Designing a minibinder against a Desulfoluna TraR/DksA regulator

A lone histidine, set in a loop, distinguishes this site on the target, a TraR/DksA family transcriptional regulator from Desulfoluna. The site also includes leucines, a valine and several acidic side chains. The binder is an 81-residue miniprotein that meets it with its second and third helices.

Target sequence: MTPQQRRELKTHIESELALLKEELAATEGNTKPAVTPDSAIGRISRVEAMQSRHIGEASARARKARIGRLELALASIDDEDYGLCVACEEPIPLARLRLIPEATHCVACAADLEA

Starting binder: MSERAKELIEEIERLMREVEERRQKLSGDERAARKAQNALIWAERMKEVAIRLARKGEIETAERIMELVIEVLRLYVRDFQ

This is the structural model for those sequences.
Amino acid sequence: MTPQQRRELKTHIESELALLKEELAATEGNTKPAVTPDSAIGRISRVEAMQSRHIGEASARARKARIGRLELALASIDDEDYGLCVACEEPIPLARLRLIPEATHCVACAADLEA
Amino acid sequence: MSERAKELIEEIERLMREVEERRQKLSGDERAARKAQNALIWAERMKEVAIRLARKGEIETAERIMELVIEVLRLYVRDFQ
């Protein structure tokens, strides 16, 4: 990976991270959504209420996980070995790093660890 | 350092010891042993990064990084059934 490609990828990571942190702050700052279903006066299915809240919590949890992965990528990107698979040390394809800059493993090693 | 960060560091160190033990049992499989060794080197470096961030006051960022290191290390432990 060239120094220019590294700088471009770093800028991309910083931009995405800033956006995600803003989105996370907006949702956590309002932890009481205006649409808490206290609907229908009476006991609506607790499952329906829990599903609506769970979707919102899952989205926030996914955002936090993405932030963590990008923070790790940003902490690593200036290292000489950034872009090498942690397991096998082969280069992770640039096309993969452009889509998933936080990738730590090549596709083959990731598949092996999941199997 | 927060109590949560201390707990995460202790868990990282525990998992690293477990991965090292499994690495040593792979003496007949040099590729797998090398991959485990590389993962240990990486985890130590990321733990140091997280500690440095925590010292700068970036506690939540440090804890997120430590949690991801744990997630990765567990993959290397889980594969040996």

Each mutant is made from the running best, initially this starting binder, and compared with it. All structures and shifts in binding are computed, and none has been checked by experiment.

1. Alanine in place of Asp79, on helix 3, ranks far better and becomes the running best. Both side chains rest against the target's Leu113, so the likely benefit is removing a negative charge from beside a nonpolar group and near the target's Asp112. Elsewhere, binder Arg64 now lies close to the similarly charged target Lys21.

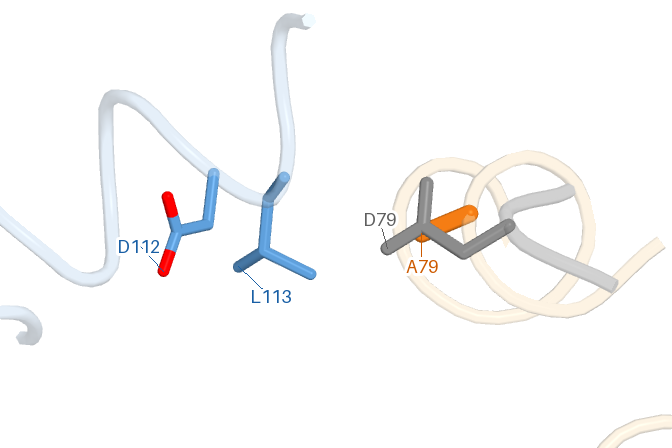
Alanine in place of Asp79 near target Asp112 and Leu113, with the old side chain gray, the new one orange and target residues blue. Dashes in these pictures mark polar contacts in a single prediction; some don't hold up in repeat predictions, and the text doesn't count them.

2. Histidine in place of Tyr76, on helix 3, is predicted to destabilize the complex greatly. Tyrosine hydrogen-bonds to target His105 and touches Leu113. Histidine touches target Ala87 and Leu113 but loses the bond, perhaps for lack of reach. A new hydrogen bond from binder Arg78 to the Leu113 backbone does not compensate.

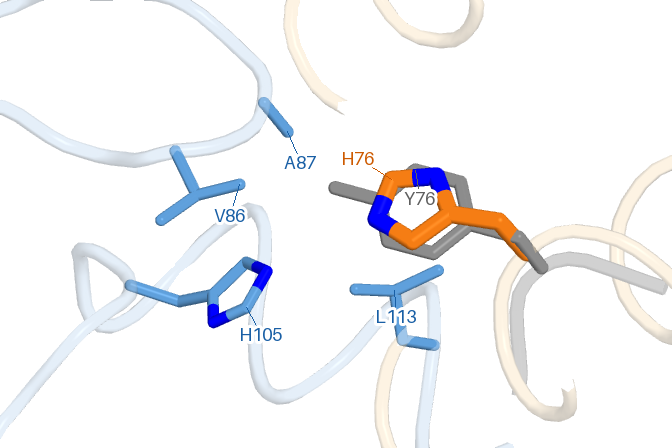
Histidine in place of Tyr76, with target Val86, Ala87, His105 and Leu113.

3. With leucine in place of Ile65, on helix 3, predicted binding is weaker. Isoleucine lies against target Glu71 and Leu72, whereas leucine keeps only Leu72. These side chains are isomers, so the position of the branch seems to matter.

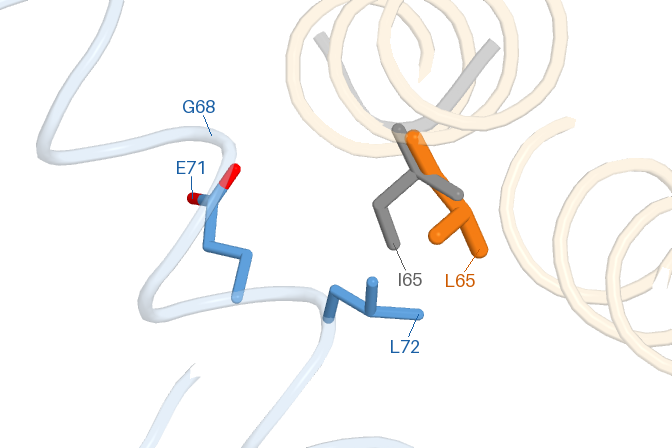
Leucine in place of Ile65, with target Gly68, Glu71 and Leu72.

4. Isoleucine in place of Tyr76 ranks far worse. The mutant cannot be placed reliably on the target, so its contacts are unknown. Isoleucine has neither a ring nor a hydroxyl, and could not supply tyrosine's hydrogen bond to target His105.

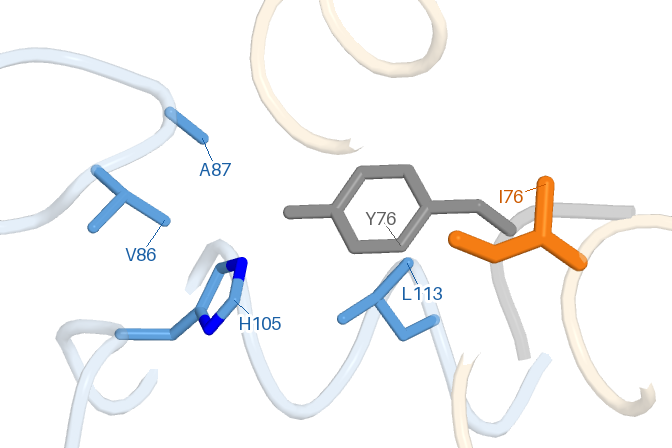
Isoleucine in place of Tyr76, with target Val86, Ala87, His105 and Leu113.

5. Alanine in place of Lys56, on helix 2, leaves predicted binding about the same and is not kept. Neither residue makes lasting contact with the target. Binder Trp42 loses its contact with target Leu72, at no evident cost.

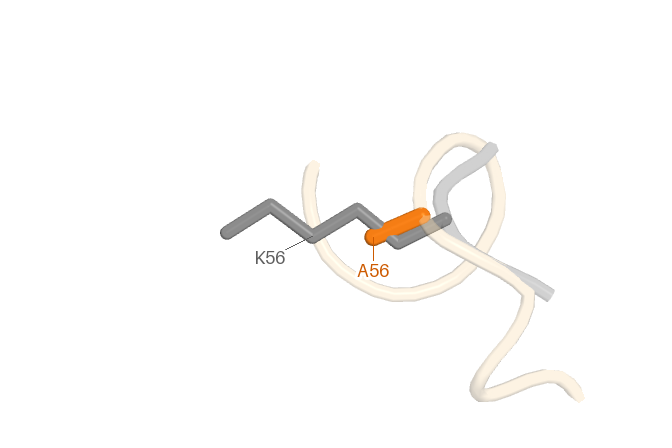
Alanine in place of Lys56, with no target residue near enough to draw.

6. Tyrosine in place of Asn38, on helix 2, is computed to be highly unfavorable. Asparagine hydrogen-bonds to the backbone of target Ala87 and leans on Glu89. Tyrosine spreads over target Ala87, Cys88 and Glu89 without that bond, and binder Ala79 loses touch with target Leu113. Broader contact appears a poor substitute for a well-placed amide.

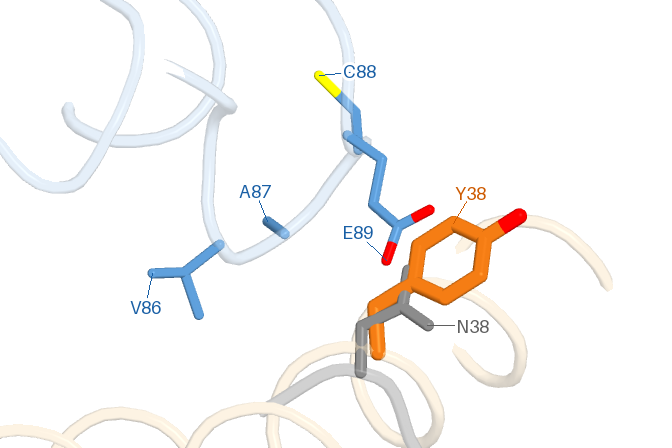
Tyrosine in place of Asn38, with target Val86, Ala87, Cys88 and Glu89.

7. Leucine in place of Trp42, together with arginine in place of Thr61, ranks far worse. In the running best, the helix 2 tryptophan covers target Leu72 and Val86, and the helix 3 threonine hydrogen-bonds to target Glu71. No dependable arrangement emerges for the mutant. Lost nonpolar surface, a disturbed hydrogen bond or both could be responsible.

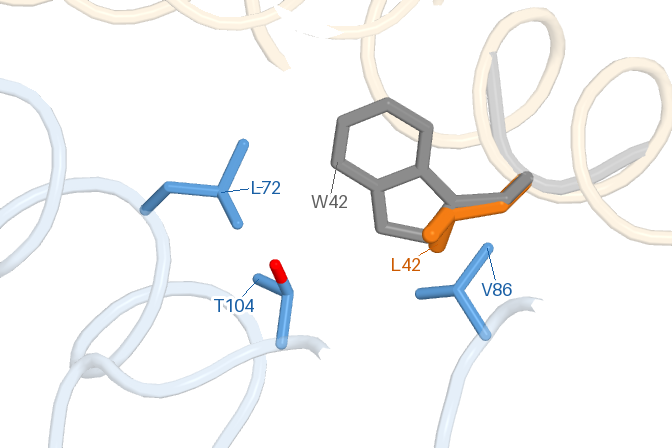
Leucine in place of Trp42, overlaid on the earlier design's pose, with target Leu72, Val86 and Thr104.

8. With glutamate in place of Asn38 and methionine in place of Leu75, predicted binding is much weaker. The mutant's position on the target is uncertain. Leu75, on helix 3, only grazes target Leu113, while glutamate would replace the amide bonded to target Ala87 with a negative charge beside Glu89. That makes glutamate suspect, though this mutant cannot separate the changes.

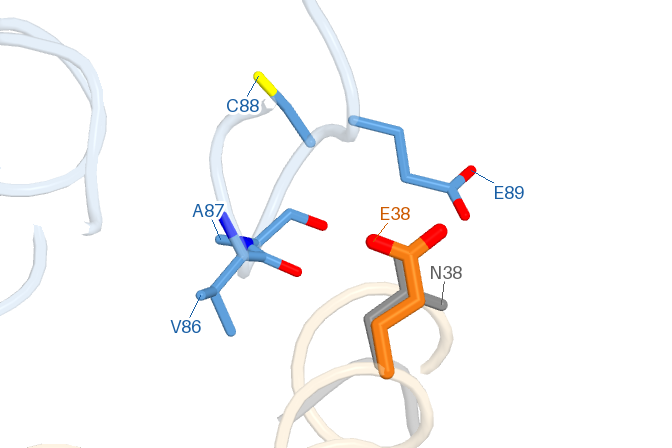
Glutamate in place of Asn38, overlaid on the earlier design's pose, with target Val86 through Glu89.

9. Serine in place of Ala39 plus glutamate in place of Ile65 is predicted to destabilize the complex severely. Ala39, on helix 2, brushes target Val86, and Ile65 sits against target Glu71 and Leu72. The new contacts cannot be assigned. A carboxylate between an acid and a leucine would plausibly be costly, but serine may contribute too.

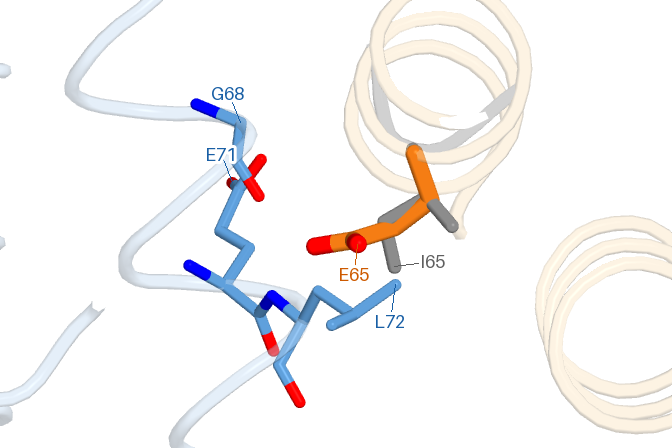
Glutamate in place of Ile65, overlaid on the earlier design's pose, with target Gly68, Glu71 and Leu72.

10. Methionine in place of Lys35 and glycine in place of Asn38, both on helix 2, together rank far worse. Methionine extends lysine's contact with target Ala87 to Cys109 and Leu113, and binder Arg31 gains a salt bridge to target Asp112. Glycine only skims target Val86 and Ala87, and the missing backbone hydrogen bond may outweigh those additions.

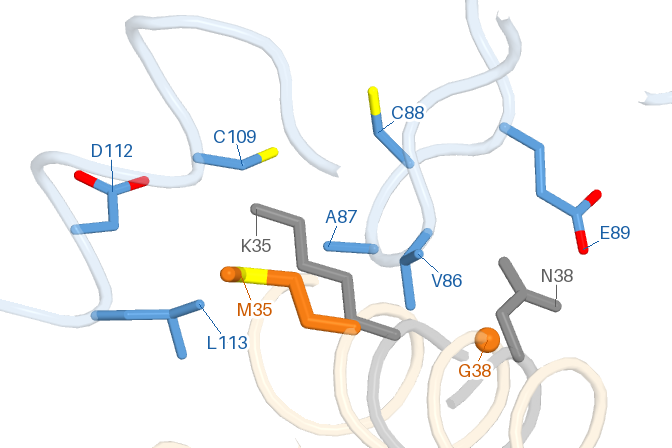
Methionine in place of Lys35 and glycine in place of Asn38, with target Val86 through Glu89, Cys109, Asp112 and Leu113.

11. Alanine in place of Val49, with methionine in place of Arg64, is computed to be strongly unfavorable. On helix 2, alanine gives up valine's faint contact with target Ala75. On helix 3, methionine lies against target Lys64, Ile67 and Gly68 but lacks arginine's salt bridge to Glu71. Binder Thr61 also loses its hydrogen bond to that glutamate, and binder Trp42 trades target Leu72 for Thr104. Depriving the glutamate of these partners is a plausible cause, though neither change is tested alone.

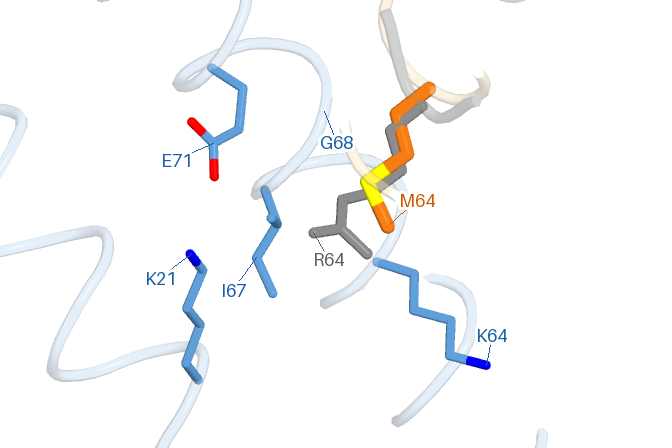
Methionine in place of Arg64, with target Lys21, Lys64, Ile67, Gly68 and Glu71.

12. Methionine in place of Ala39 ranks worse. Either residue makes only glancing contact with target Val86, but binder Ala79 now parts from target Leu113. The extra bulk may shift the fit, although the local contacts offer no explanation.

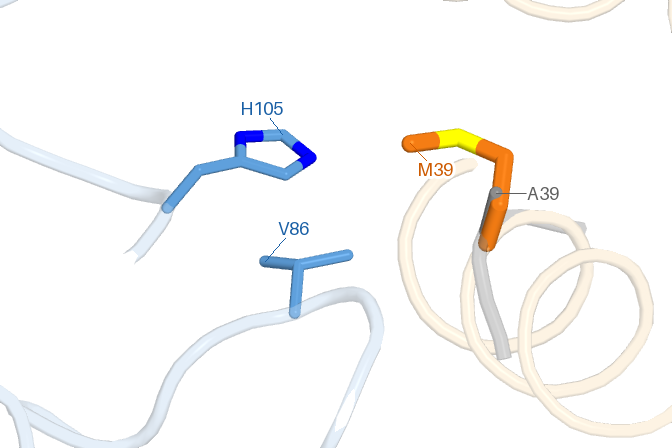
Methionine in place of Ala39, with target Val86 and His105.

13. With leucine in place of Tyr76, predicted binding is far weaker. The modelled complex is too uncertain to interpret. As with isoleucine, nonpolar bulk apparently cannot replace a side chain that both bonds to target His105 and meets Leu113.

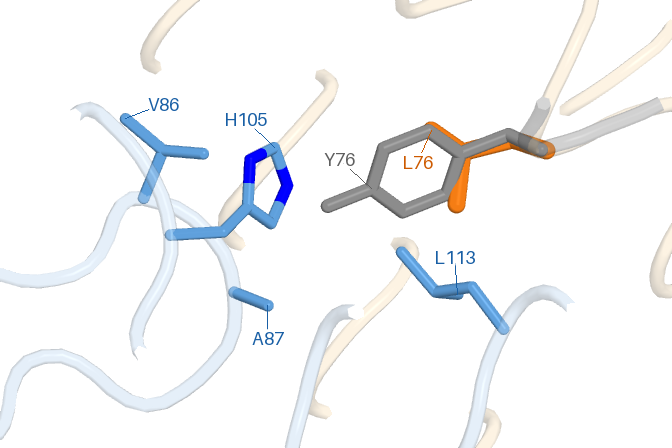
Leucine in place of Tyr76, with target Val86, Ala87, His105 and Leu113.

14. Glycine in place of Asn38, this time alone, ranks far worse. The bond to target Ala87 and the contact with Glu89 give way to a light touch on Val86, and binder Ala79 leaves target Leu113. Glycine thus suffices for a large loss, probably by removing the amide and perhaps also by loosening the helix.

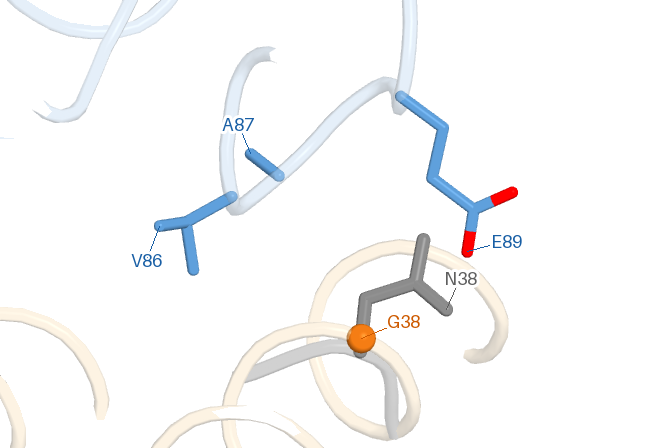
Glycine in place of Asn38, with target Val86, Ala87 and Glu89.

15. Lysine in place of Val49, with isoleucine in place of Val69, is predicted to stabilize the complex, and both enter the running best. Where valine scarcely reaches target Ala75, lysine lies against it, hydrogen-bonds to its backbone and forms a salt bridge with the target's Asp79. Binder position 69, on helix 3, has no persistent target contact before or after. The contacts point to lysine, but the gain belongs to the pair.

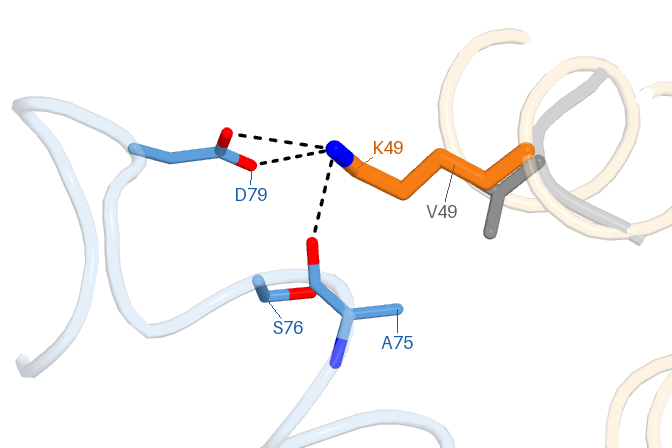
Lysine in place of Val49, with target Ala75, Ser76 and Asp79.

16. Aspartate in place of Asn38, combined with lysine in place of Tyr76, is computed to be very unfavorable. No trustworthy placement results. The original residues hydrogen-bond to target Ala87 and His105 respectively, so both attachments may be lost, and aspartate may also repel target Glu89.

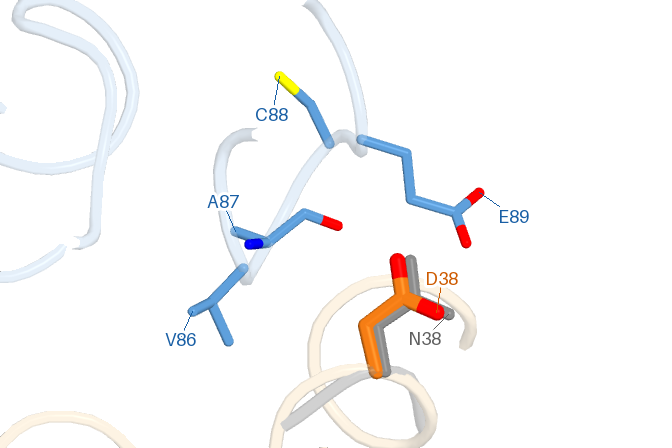
Aspartate in place of Asn38, overlaid on the earlier design's pose, with target Val86 through Glu89.

17. With asparagine in place of Arg64 and leucine in place of Tyr76, the mutant ranks far worse. The salt bridge to target Glu71 becomes a hydrogen bond, and contact with target Ile67 disappears. Leucine misses target His105 and only brushes Leu113, which binder Ala79 also leaves, while binder Asn38 settles against target Ala87. Leucine's cost in mutant 13 could explain the result, leaving asparagine's effect unclear.

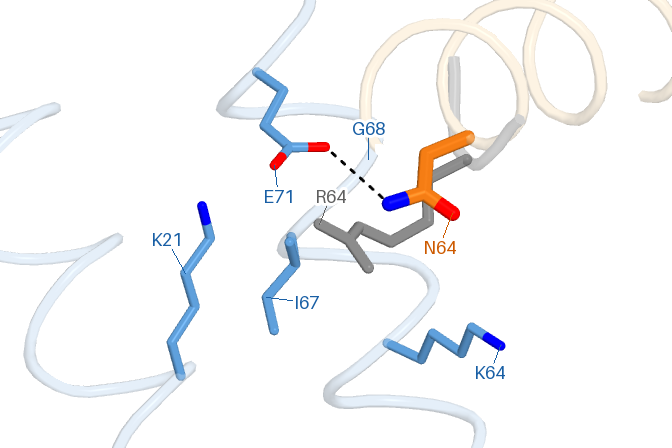
Asparagine in place of Arg64, with target Lys21, Lys64, Ile67, Gly68 and Glu71.

18. Arginine in place of Ile41, on helix 2, ranks about level with the running best and is not kept. Isoleucine has no consistent target contact, whereas arginine forms a salt bridge with target Glu89. However, binder Arg45 loses its bridge to target Asp79, and binder Lys49 stops resting on target Ala75. The gains and losses may cancel.

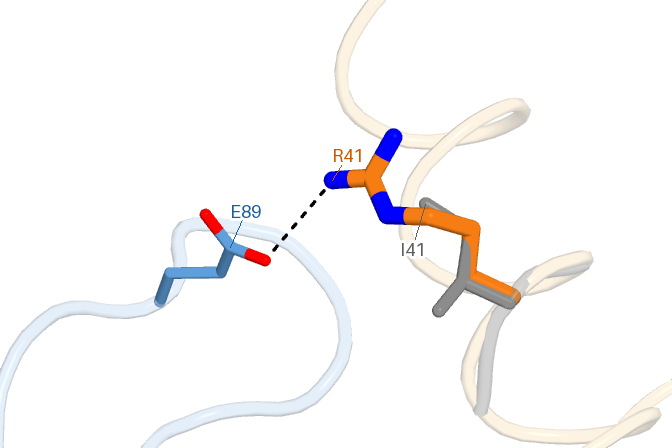
Arginine in place of Ile41, with target Glu89.

19. With alanine in place of Leu68, on helix 3, predicted binding is stronger, and the change is kept. Leucine touches target Arg69 and Leu72, while alanine retains only Arg69. Relief of crowding is possible, but the contacts alone do not explain the gain.

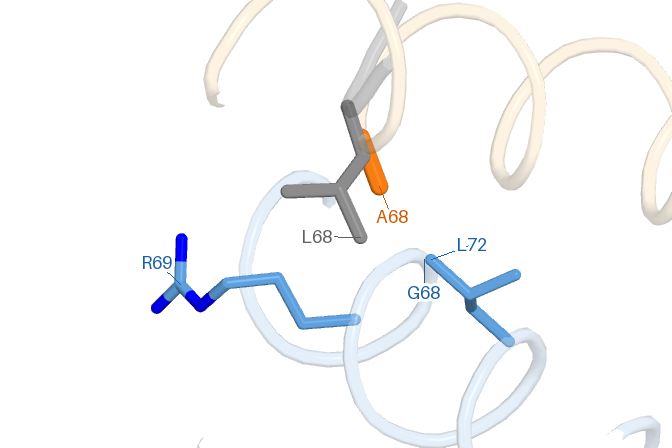
Alanine in place of Leu68, with target Gly68, Arg69 and Leu72.

Mutant 19 is the best overall, carrying Lys49, Ala68, Ile69 and Ala79. It ranks far better than the start, and its interface is predicted with confidence.

Final binder: MSERAKELIEEIERLMREVEERRQKLSGDERAARKAQNALIWAERMKEKAIRLARKGEIETAERIMEAIIEVLRLYVRAFQ

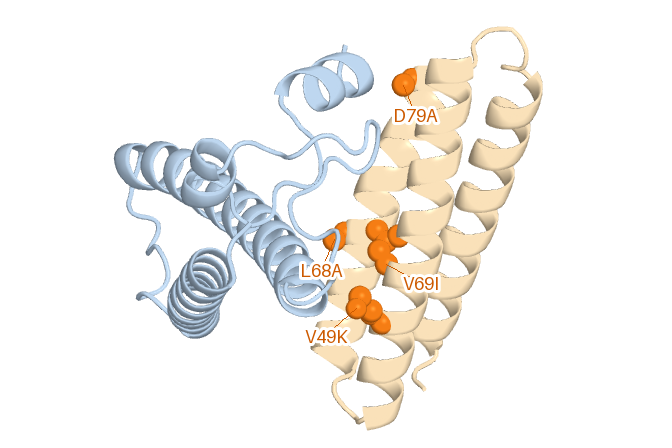
The final complex, with the target pale blue, the binder pale orange and side chains that differ from the start as orange spheres.

Against this target, the predictions favor an asparagine at binder position 38, bonded to the target's Ala87 backbone, and a tyrosine at 76, reaching target His105 and Leu113. Every mutant that replaces either ranks far worse. Binder Trp42, Met46 and Ile65 provide nonpolar cover for target Leu72, with isoleucine preferred to leucine at 65.

Around this core, the favored design complements the target's charges. Binder Arg45 pairs with target Asp79 and Asp81, and binder Lys49, introduced together with Ile69, also reaches that Asp79. Binder Thr61 and Arg64 engage target Glu71, while the binder's own Glu71 pairs with target Arg69.

The predictions also favor small side chains at certain binder positions: alanine over methionine at 39, over leucine at 68 and especially over aspartate at 79. Acids at 38 and 65 look best avoided too, although that evidence comes only from paired changes.